Q: The target is a THAP4-like heme-binding beta-barrel domain-containing protein from Pseudomonadota.

Its sequence: MTEQLDAIDFGPLTGLIGTWVGDKGVDRAPEPDGEERSPFYEILTFSAADDVDNAEEQELVALQYRQLVSRKSNDKIFHDESGYWIWEDDNQLLMNSFAIPRGLALTAGGSVKEENGALVLSVTAGNAEWPVAQSPFLQEKARTVSFERTFTLEGDVLRYQQKTVLEIYGRTFEHTDVSTLTRQAAE

The starting minibinder, 65 residues long: SMTDREQDQEFRERFYEAEAIIEQREAEIAELEESGAVSPEELQALKDRLEAYEQRAADHMASFL

Modelled complex:
Amino acid sequence: MTEQLDAIDFGPLTGLIGTWVGDKGVDRAPEPDGEERSPFYEILTFSAADDVDNAEEQELVALQYRQLVSRKSNDKIFHDESGYWIWEDDNQLLMNSFAIPRGLALTAGGSVKEENGALVLSVTAGNAEWPVAQSPFLQEKARTVSFERTFTLEGDVLRYQQKTVLEIYGRTFEHTDVSTLTRQAAE
Amino acid sequence: SMTDREQDQEFRERFYEAEAIIEQREAEIAELEESGAVSPEELQALKDRLEAYEQRAADHMASFL
Repeated sequence: MTEQLDAIDFGPLTGLIGTWVGDKGVDRAPEPDGEERSPFYEILTFSAADDVDNAEEQELVALQYRQLVSRKSNDKIFHDESGYWIWEDDNQLLMNSFAIPRGLALTAGGSVKEENGALVLSVTAGNAEWPVAQSPFLQEKARTVSFERTFTLEGDVLRYQQKTVLEIYGRTFEHTDVSTLTRQAAE
Repeated sequence: SMTDREQDQEFRERFYEAEAIIEQREAEIAELEESGAVSPEELQALKDRLEAYEQRAADHMASFL
């Protein structure tokens, strides 16, 4: 049940509203000859935000969200992300604007398409149009060069894939993160 | 809660642990390359192993970001 009764059509964002849980993930920490494995779970919550009118020239709808990724062994959060998914129907523009408490924030832009009965939401950042803001420490020690994120929504299953190009340890690396979540029933 | 700061501590520990290992390995490889104490094939194998470690460390740090 949305809190914005009667008026707001969130367009392609509508199906995201609610709480999503993924609990099959394993975090892999490096060891000299392999990796240490730590199971994790994640909770991703979307809620309706009020619509926005930018000087009658841009009308937007948005969901507020939070993503928490925690270790199963001790419930310790190691990724905490808060932001908005934003839709501009007139221009068919999708945006994902978020921050993490480690001093990084961005707005990524992209589009929505329907593919084989699934809704695909794709955004990118790390270019002149959609730059990444990050602290001096991150710029020097662990700089995010670019970011791509795709959500695929099909019924009560939400999958995401994201790529981060990271400058760290004096080199540039590409990291891919993949997750599958299922909708948590209310109650 | 007090646990919110534990995520920062793990990030810091993992970041500096990996940095120290990488710096040590880079220095060892540089010494071997300058001295010629190992074959070119052995040197390349050490470089490849370090690069694989760097990728795993970068992937892990990216999970916090």

How does this design sit on the target?

A: Both its helices make contact. On helix 1, F11 rests against target R102, and F15 meets a largely hydrophobic patch of target F137, K141, I168 and Y169. Helix 2 runs past target P30, F173 and H175, with F64 reaching target F78 and R102. All structures and outcomes here are computed predictions of how the chains fit together, not measurements.

Q: What do the binder mutations E6W, Q7W and Y53K do?

A: They are predicted to impair binding. Originally E6 touches target K76, Q7 target I77, and Y53 target P30 and E31. The variant cannot be placed reliably, so its contacts offer no explanation.

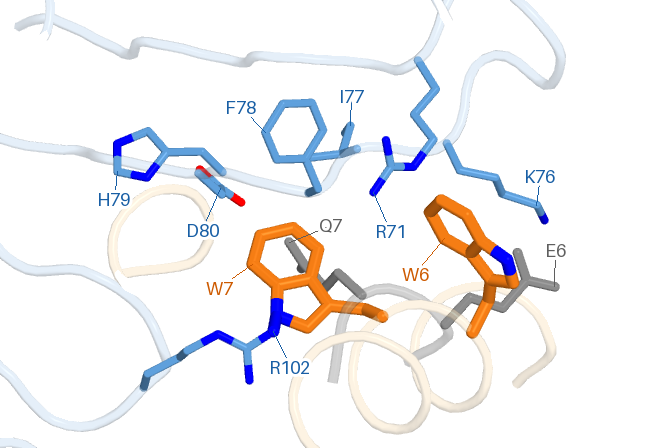
Q7W and E6W near target K76, I77 and R102, with old side chains gray, new ones orange and target residues blue. The close-ups each come from a single predicted structure, whose polar contacts are dashed; the description keeps to bonds found in a majority of the models.

Q: What about F15S, Y16L, Y53V and D59F, again from the start?

A: The predicted effect is strongly negative, with no dependable pose. Serine probably cannot cover F15's patch, and phenylalanine cannot supply D59's hydrogen bond to target H175, but neither change is isolated.

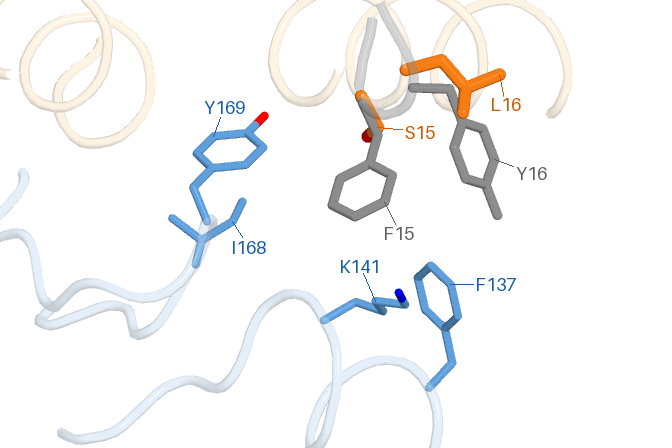
F15S and Y16L, overlaid on the earlier pose, beside target F137, K141 and Y169.

Q: And D8Y, F15Y and Q55R?

A: These are predicted to improve binding, making this variant the running best. Y15 keeps a ring on the same patch, while F11 gains target L138 and Y16 settles against target F137 and K141. That packing may outweigh the losses, which include D8's salt bridge to target R102 and Q55's hydrogen bond to the backbone of target E174.

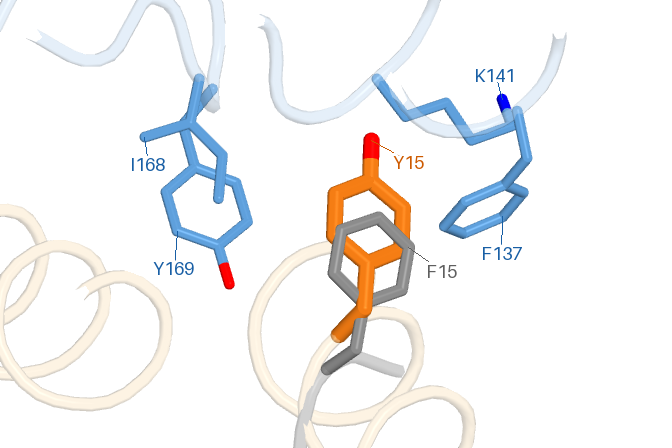
F15Y among target F137, K141, I168 and Y169.

Q: Building on that, how do A58I, H60M and S63Y fare?

A: Predicted binding is severely impaired, and the variant's placement is uncertain. H60's hydrogen bond to target D27 is one methionine cannot replace. The small A58 and S63 lie against target F173 and F78 respectively, where larger groups may not fit.

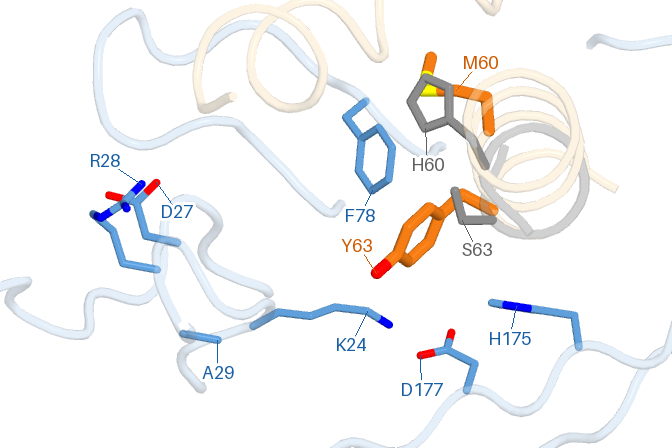
S63Y and H60M near target D27, F78 and H175.

Q: What happens with A18V, R56Y and F64Y?

A: The predicted effect is negative. V18 still touches target Y169. Y56 exchanges arginine's hydrogen bonds to the backbone of target E31 and G34 for bonds to target E31 and R37, and Y64 adds one to target R71. Meanwhile R25 loses target P32. These mixed changes do not clearly explain the decline.

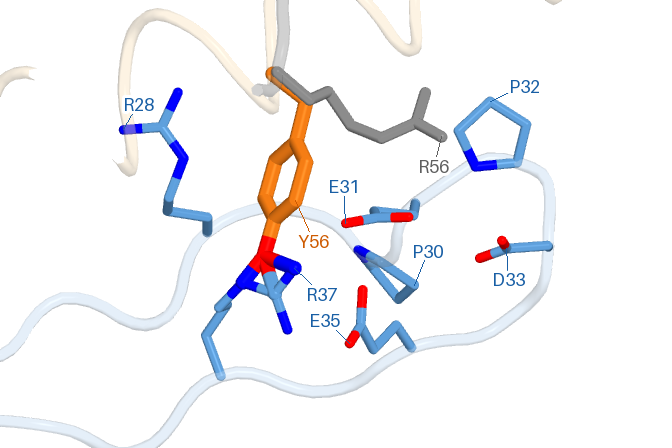
R56Y beside target E31, P32 and R37.

Q: How about E6D, Y8R and D59P?

A: This variant is predicted to impair binding greatly, and no reliable pose emerges. E6 and Y8 have little contact to lose, whereas D59 hydrogen-bonds to target H175. Proline removes that bonding group and may disrupt helix 2, since it lacks a backbone amide hydrogen.

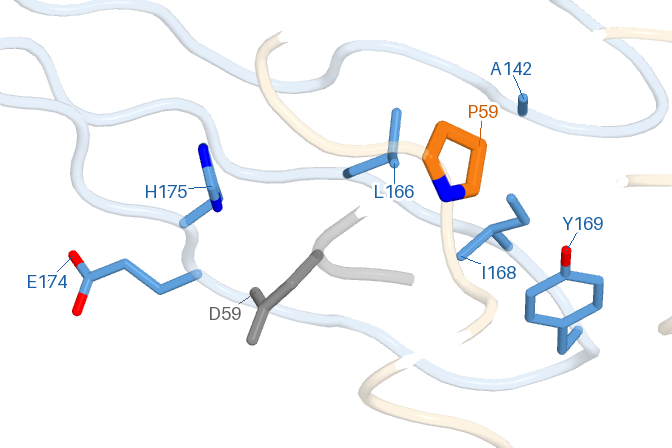
D59P, overlaid on the earlier pose, near target E174 and H175.

Q: What comes of Q7M, Y15L and F64W?

A: They are predicted to impair binding. L15 touches the same patch as tyrosine, perhaps covering it less fully. W64 stays against target F78 and R102 but loses a backbone hydrogen bond to target H79, and position 7 loses its own to target R102.

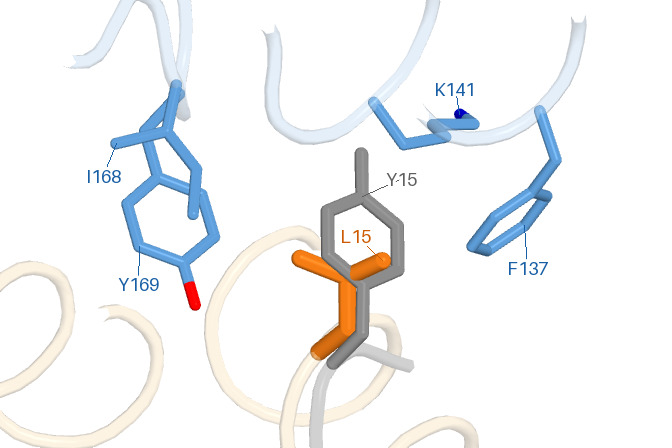
Y15L against target F137, K141, I168 and Y169.

Q: And E54I, H60Y and F64M?

A: The predicted effect is positive, and all three enter the running best. I54 trades a salt bridge with target R171 for packing against it. Y60 loses histidine's hydrogen bond to target D27 in this model, but its larger ring keeps target R28, A29 and P30 and also reaches F78. Flexible M64 still lies against target F78 and R102. Better nonpolar fit is a plausible reason.

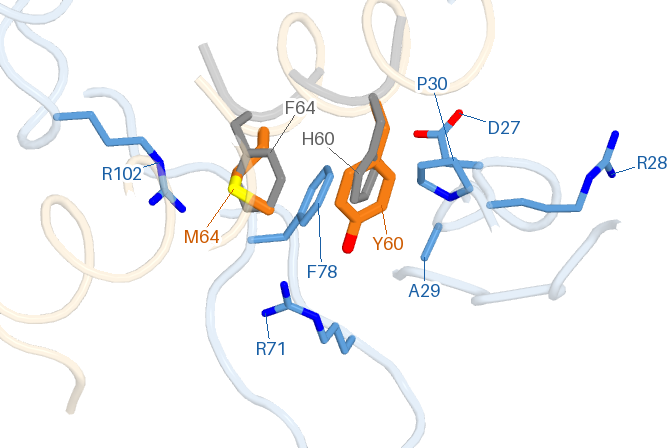
H60Y and F64M near target P30, F78 and R102.

Q: From there, what do E19K, A58P and Y60F do?

A: They have a large negative predicted effect. The binder sits differently: K19 pairs with target E31, F60 shifts toward target P32, I168 and F173, and P58 loses alanine's contact with target F173. A proline distorting helix 2 could underlie the rearrangement.

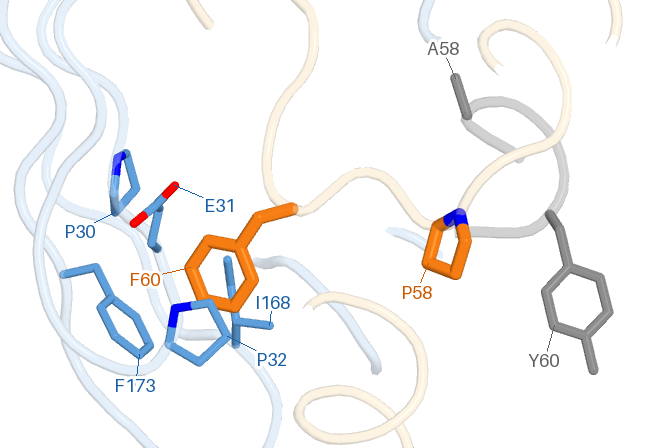
Y60F and A58P near target P30, I168 and F173, with the old binder overlaid on the new pose.

Q: What about Y15H, E51R, Y53R and R55M?

A: Together they are predicted to impair binding. H15 and M55 keep their packing partners, but R51 loses glutamate's salt bridge to target R171, and R53 gives up tyrosine's contacts with target P30, E31 and P32. Neither arginine finds a steady partner, which may explain the cost.

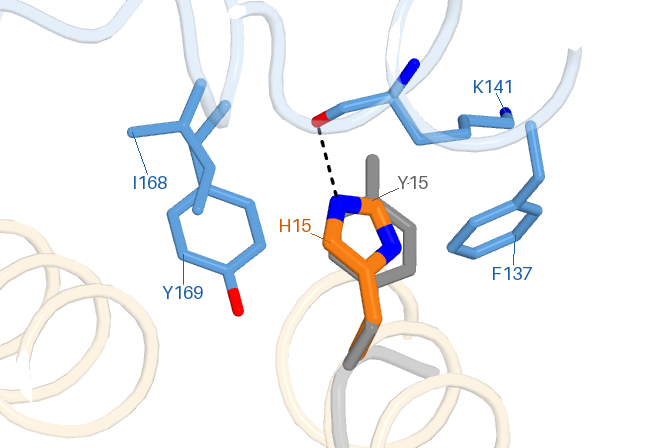
Y15H beside target F137, K141, I168 and Y169.

Q: How does a variant with Y16W, A58W, A62Y and M64E fare?

A: Its predicted effect is strongly negative, and its pose is unresolved. A58 and A62 sit against target F173 and H175 respectively, so big rings may crowd that face. Glutamate also puts a charge where M64 meets the nonpolar ring of target F78.

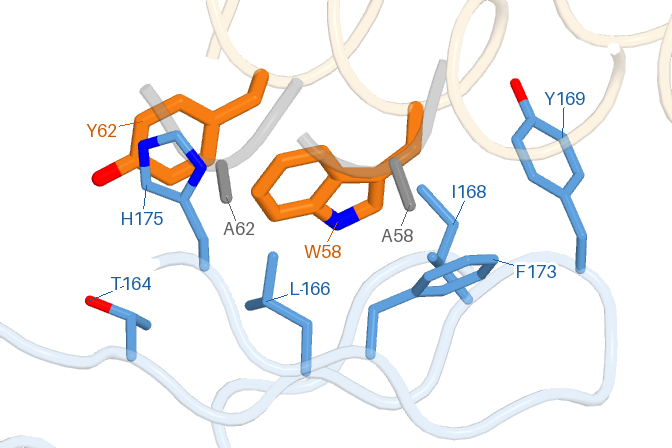
A58W and A62Y near target I168, F173 and H175.

Q: And Y8F, E10Y and Y15E?

A: Modelled binding is sharply impaired. F8 still touches target R102, but Y10 forfeits the salt bridge to target R71. E15 hydrogen-bonds to target Y169 yet loses target I168, and partly burying a charge in that patch is probably costly.

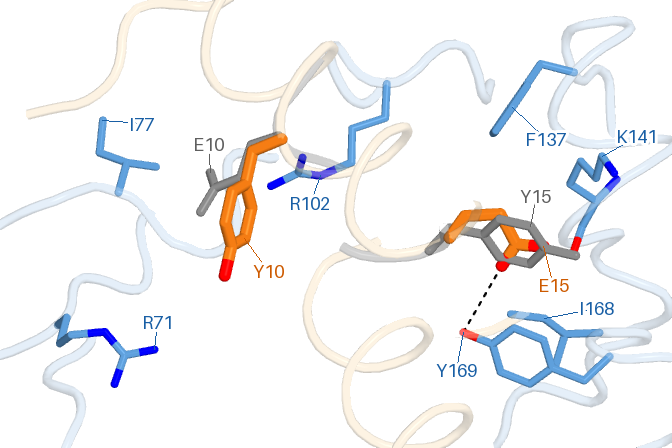
Y15E and E10Y with target R71, F137, I168 and Y169.

Q: What do Q7R, Y15L, R55Q and Y60F give?

A: A negative predicted effect. R7 touches target I77 but loses Q7's hydrogen bonds to target D80 and R102, and F60 no longer reaches target R28. L15 and Q55 keep their partners, though leucine again supplies less surface than tyrosine. Several losses may add up.

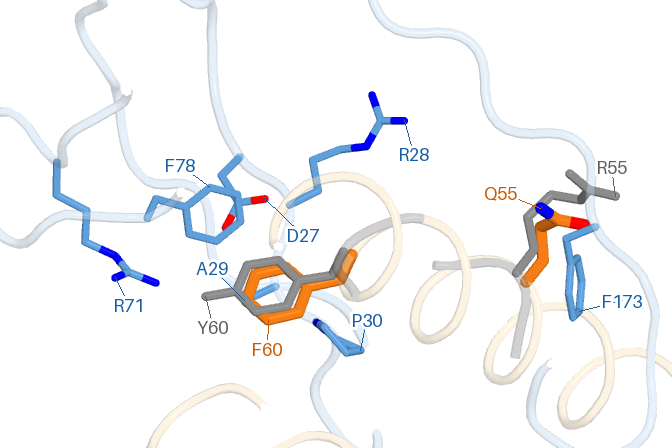
Y60F and R55Q near target R28, F78 and F173.

Q: What happens with Y60W, A62S and L65Y?

A: They are predicted to impair binding substantially. W60 loses target F78, while S62 stays on target H175. Y65 leaves leucine's partners, target R102 and L138, for others including target L104 and L166. Helix 1 loses contacts too, suggesting that the bulkier rings disturb how the binder seats.

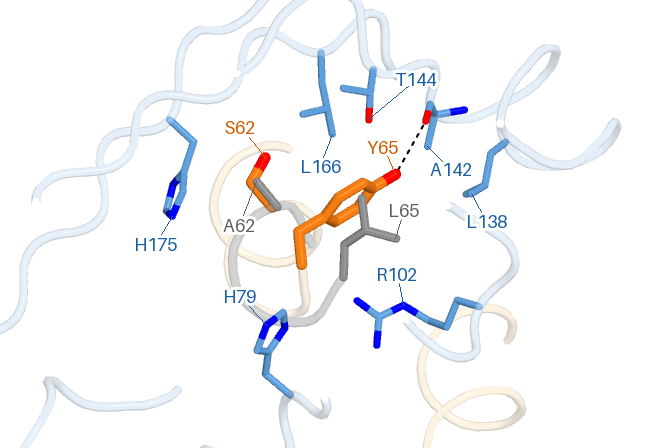
L65Y and A62S near target R102, L138, L166 and H175.

Q: How about A18Q, R55Q and M64Q?

A: Here the predicted effect is negative. Q18 adds a hydrogen bond to target Y169, Q64 adds one to target D27, and Q55 stays on target F173. However, position 64 stops packing against target R102, and E10's salt bridge to target R71 disappears. The new bonds may not repay the cost of stripping water from polar groups.

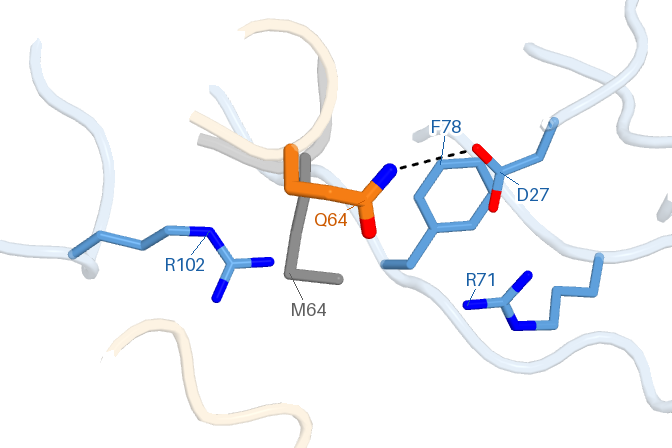
M64Q among target D27, R71, F78 and R102.

Q: And D4P, F11Y, R56S and M61L?

A: This variant is predicted to improve binding and becomes the running best. L61 keeps target I168 and adds target Y169, perhaps because its branched shape fits well. Y11 retains target R102, F137 and L138, though not A142. P4 stays on target P101, near the start of helix 1, where proline is usually tolerated. S56 gives up a hydrogen bond to the backbone of target E31, but new salt bridges join E10 to target R102 and R14 to target E35. No single mutation can take the credit.

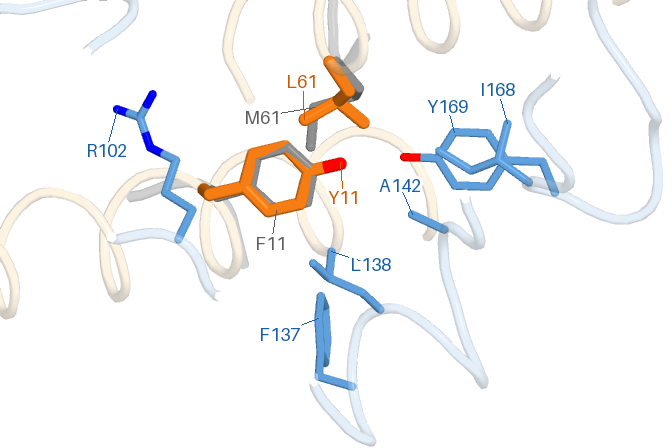
F11Y and M61L near target R102, L138, I168 and Y169.

Q: On that design, what do E19I, Y53R and L61F do?

A: Their predicted effect is strongly negative. I19 keeps target Y169, but arginine at 53 again loses target P30 and E31. F61 swaps target Y169 for A142, and Q7 separates from target P101 and R102, possibly because the larger ring shifts the binder.

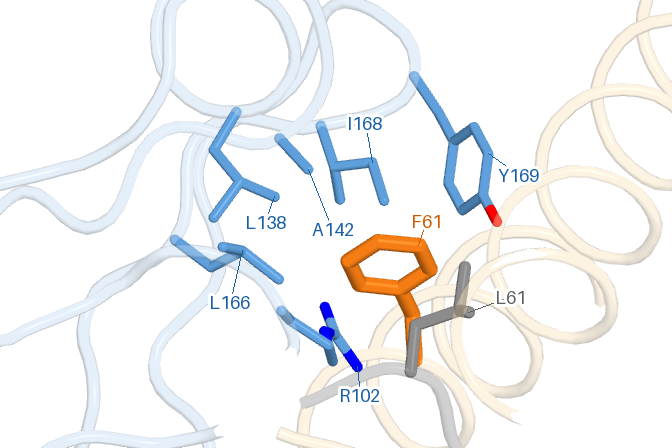
L61F beside target A142, I168 and Y169.

Q: Which design is best overall?

A: The one carrying D4P, D8Y, F11Y, F15Y, E54I, Q55R, R56S, H60Y, M61L and F64M. It is predicted to bind far better than the start, with a confidently modelled interface.

Its sequence: SMTPREQYQEYRERYYEAEAIIEQREAEIAELEESGAVSPEELQALKDRLEAYIRSAADYLASML

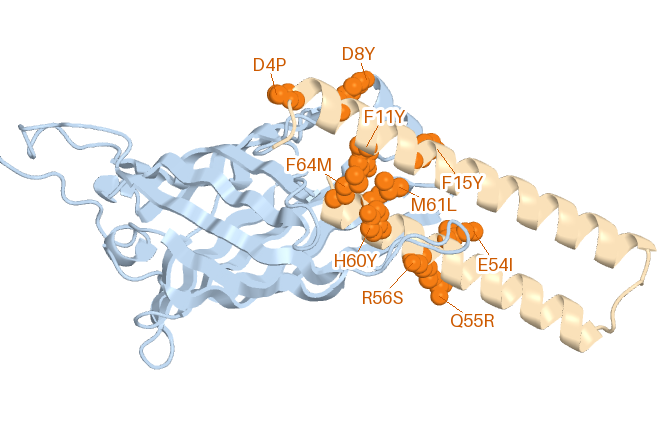
The final complex, with the target pale blue, the binder pale orange and side chains that differ from the start as orange spheres.

Q: What does this target want from a binder?

A: The predictions favor aromatic packing: Y11 against target R102, F137 and L138; Y15 on target F137, K141, I168 and Y169; Y53 on target P30 and E31; and Y60 between target P30 and F78, where it also hydrogen-bonds to target D27 and R71 in the final model. Medium-sized nonpolar residues suit binder positions 54, 61 and 64, and alanines suit 58 and 62. Around these, the favored design pairs Q7 with target D80, E10 with target R71 and R102, E51 with target R171, and D59 with target H175.

The predictions disfavor variants with proline inside helix 2, bulky groups at 58 or 62, a ring at 61, glutamate or glutamine at 64, or small or charged replacements at 15 and 53. Extra hydrogen bonds alone do not guarantee a predicted gain. Because every variant combines mutations, these preferences for individual positions remain inferences.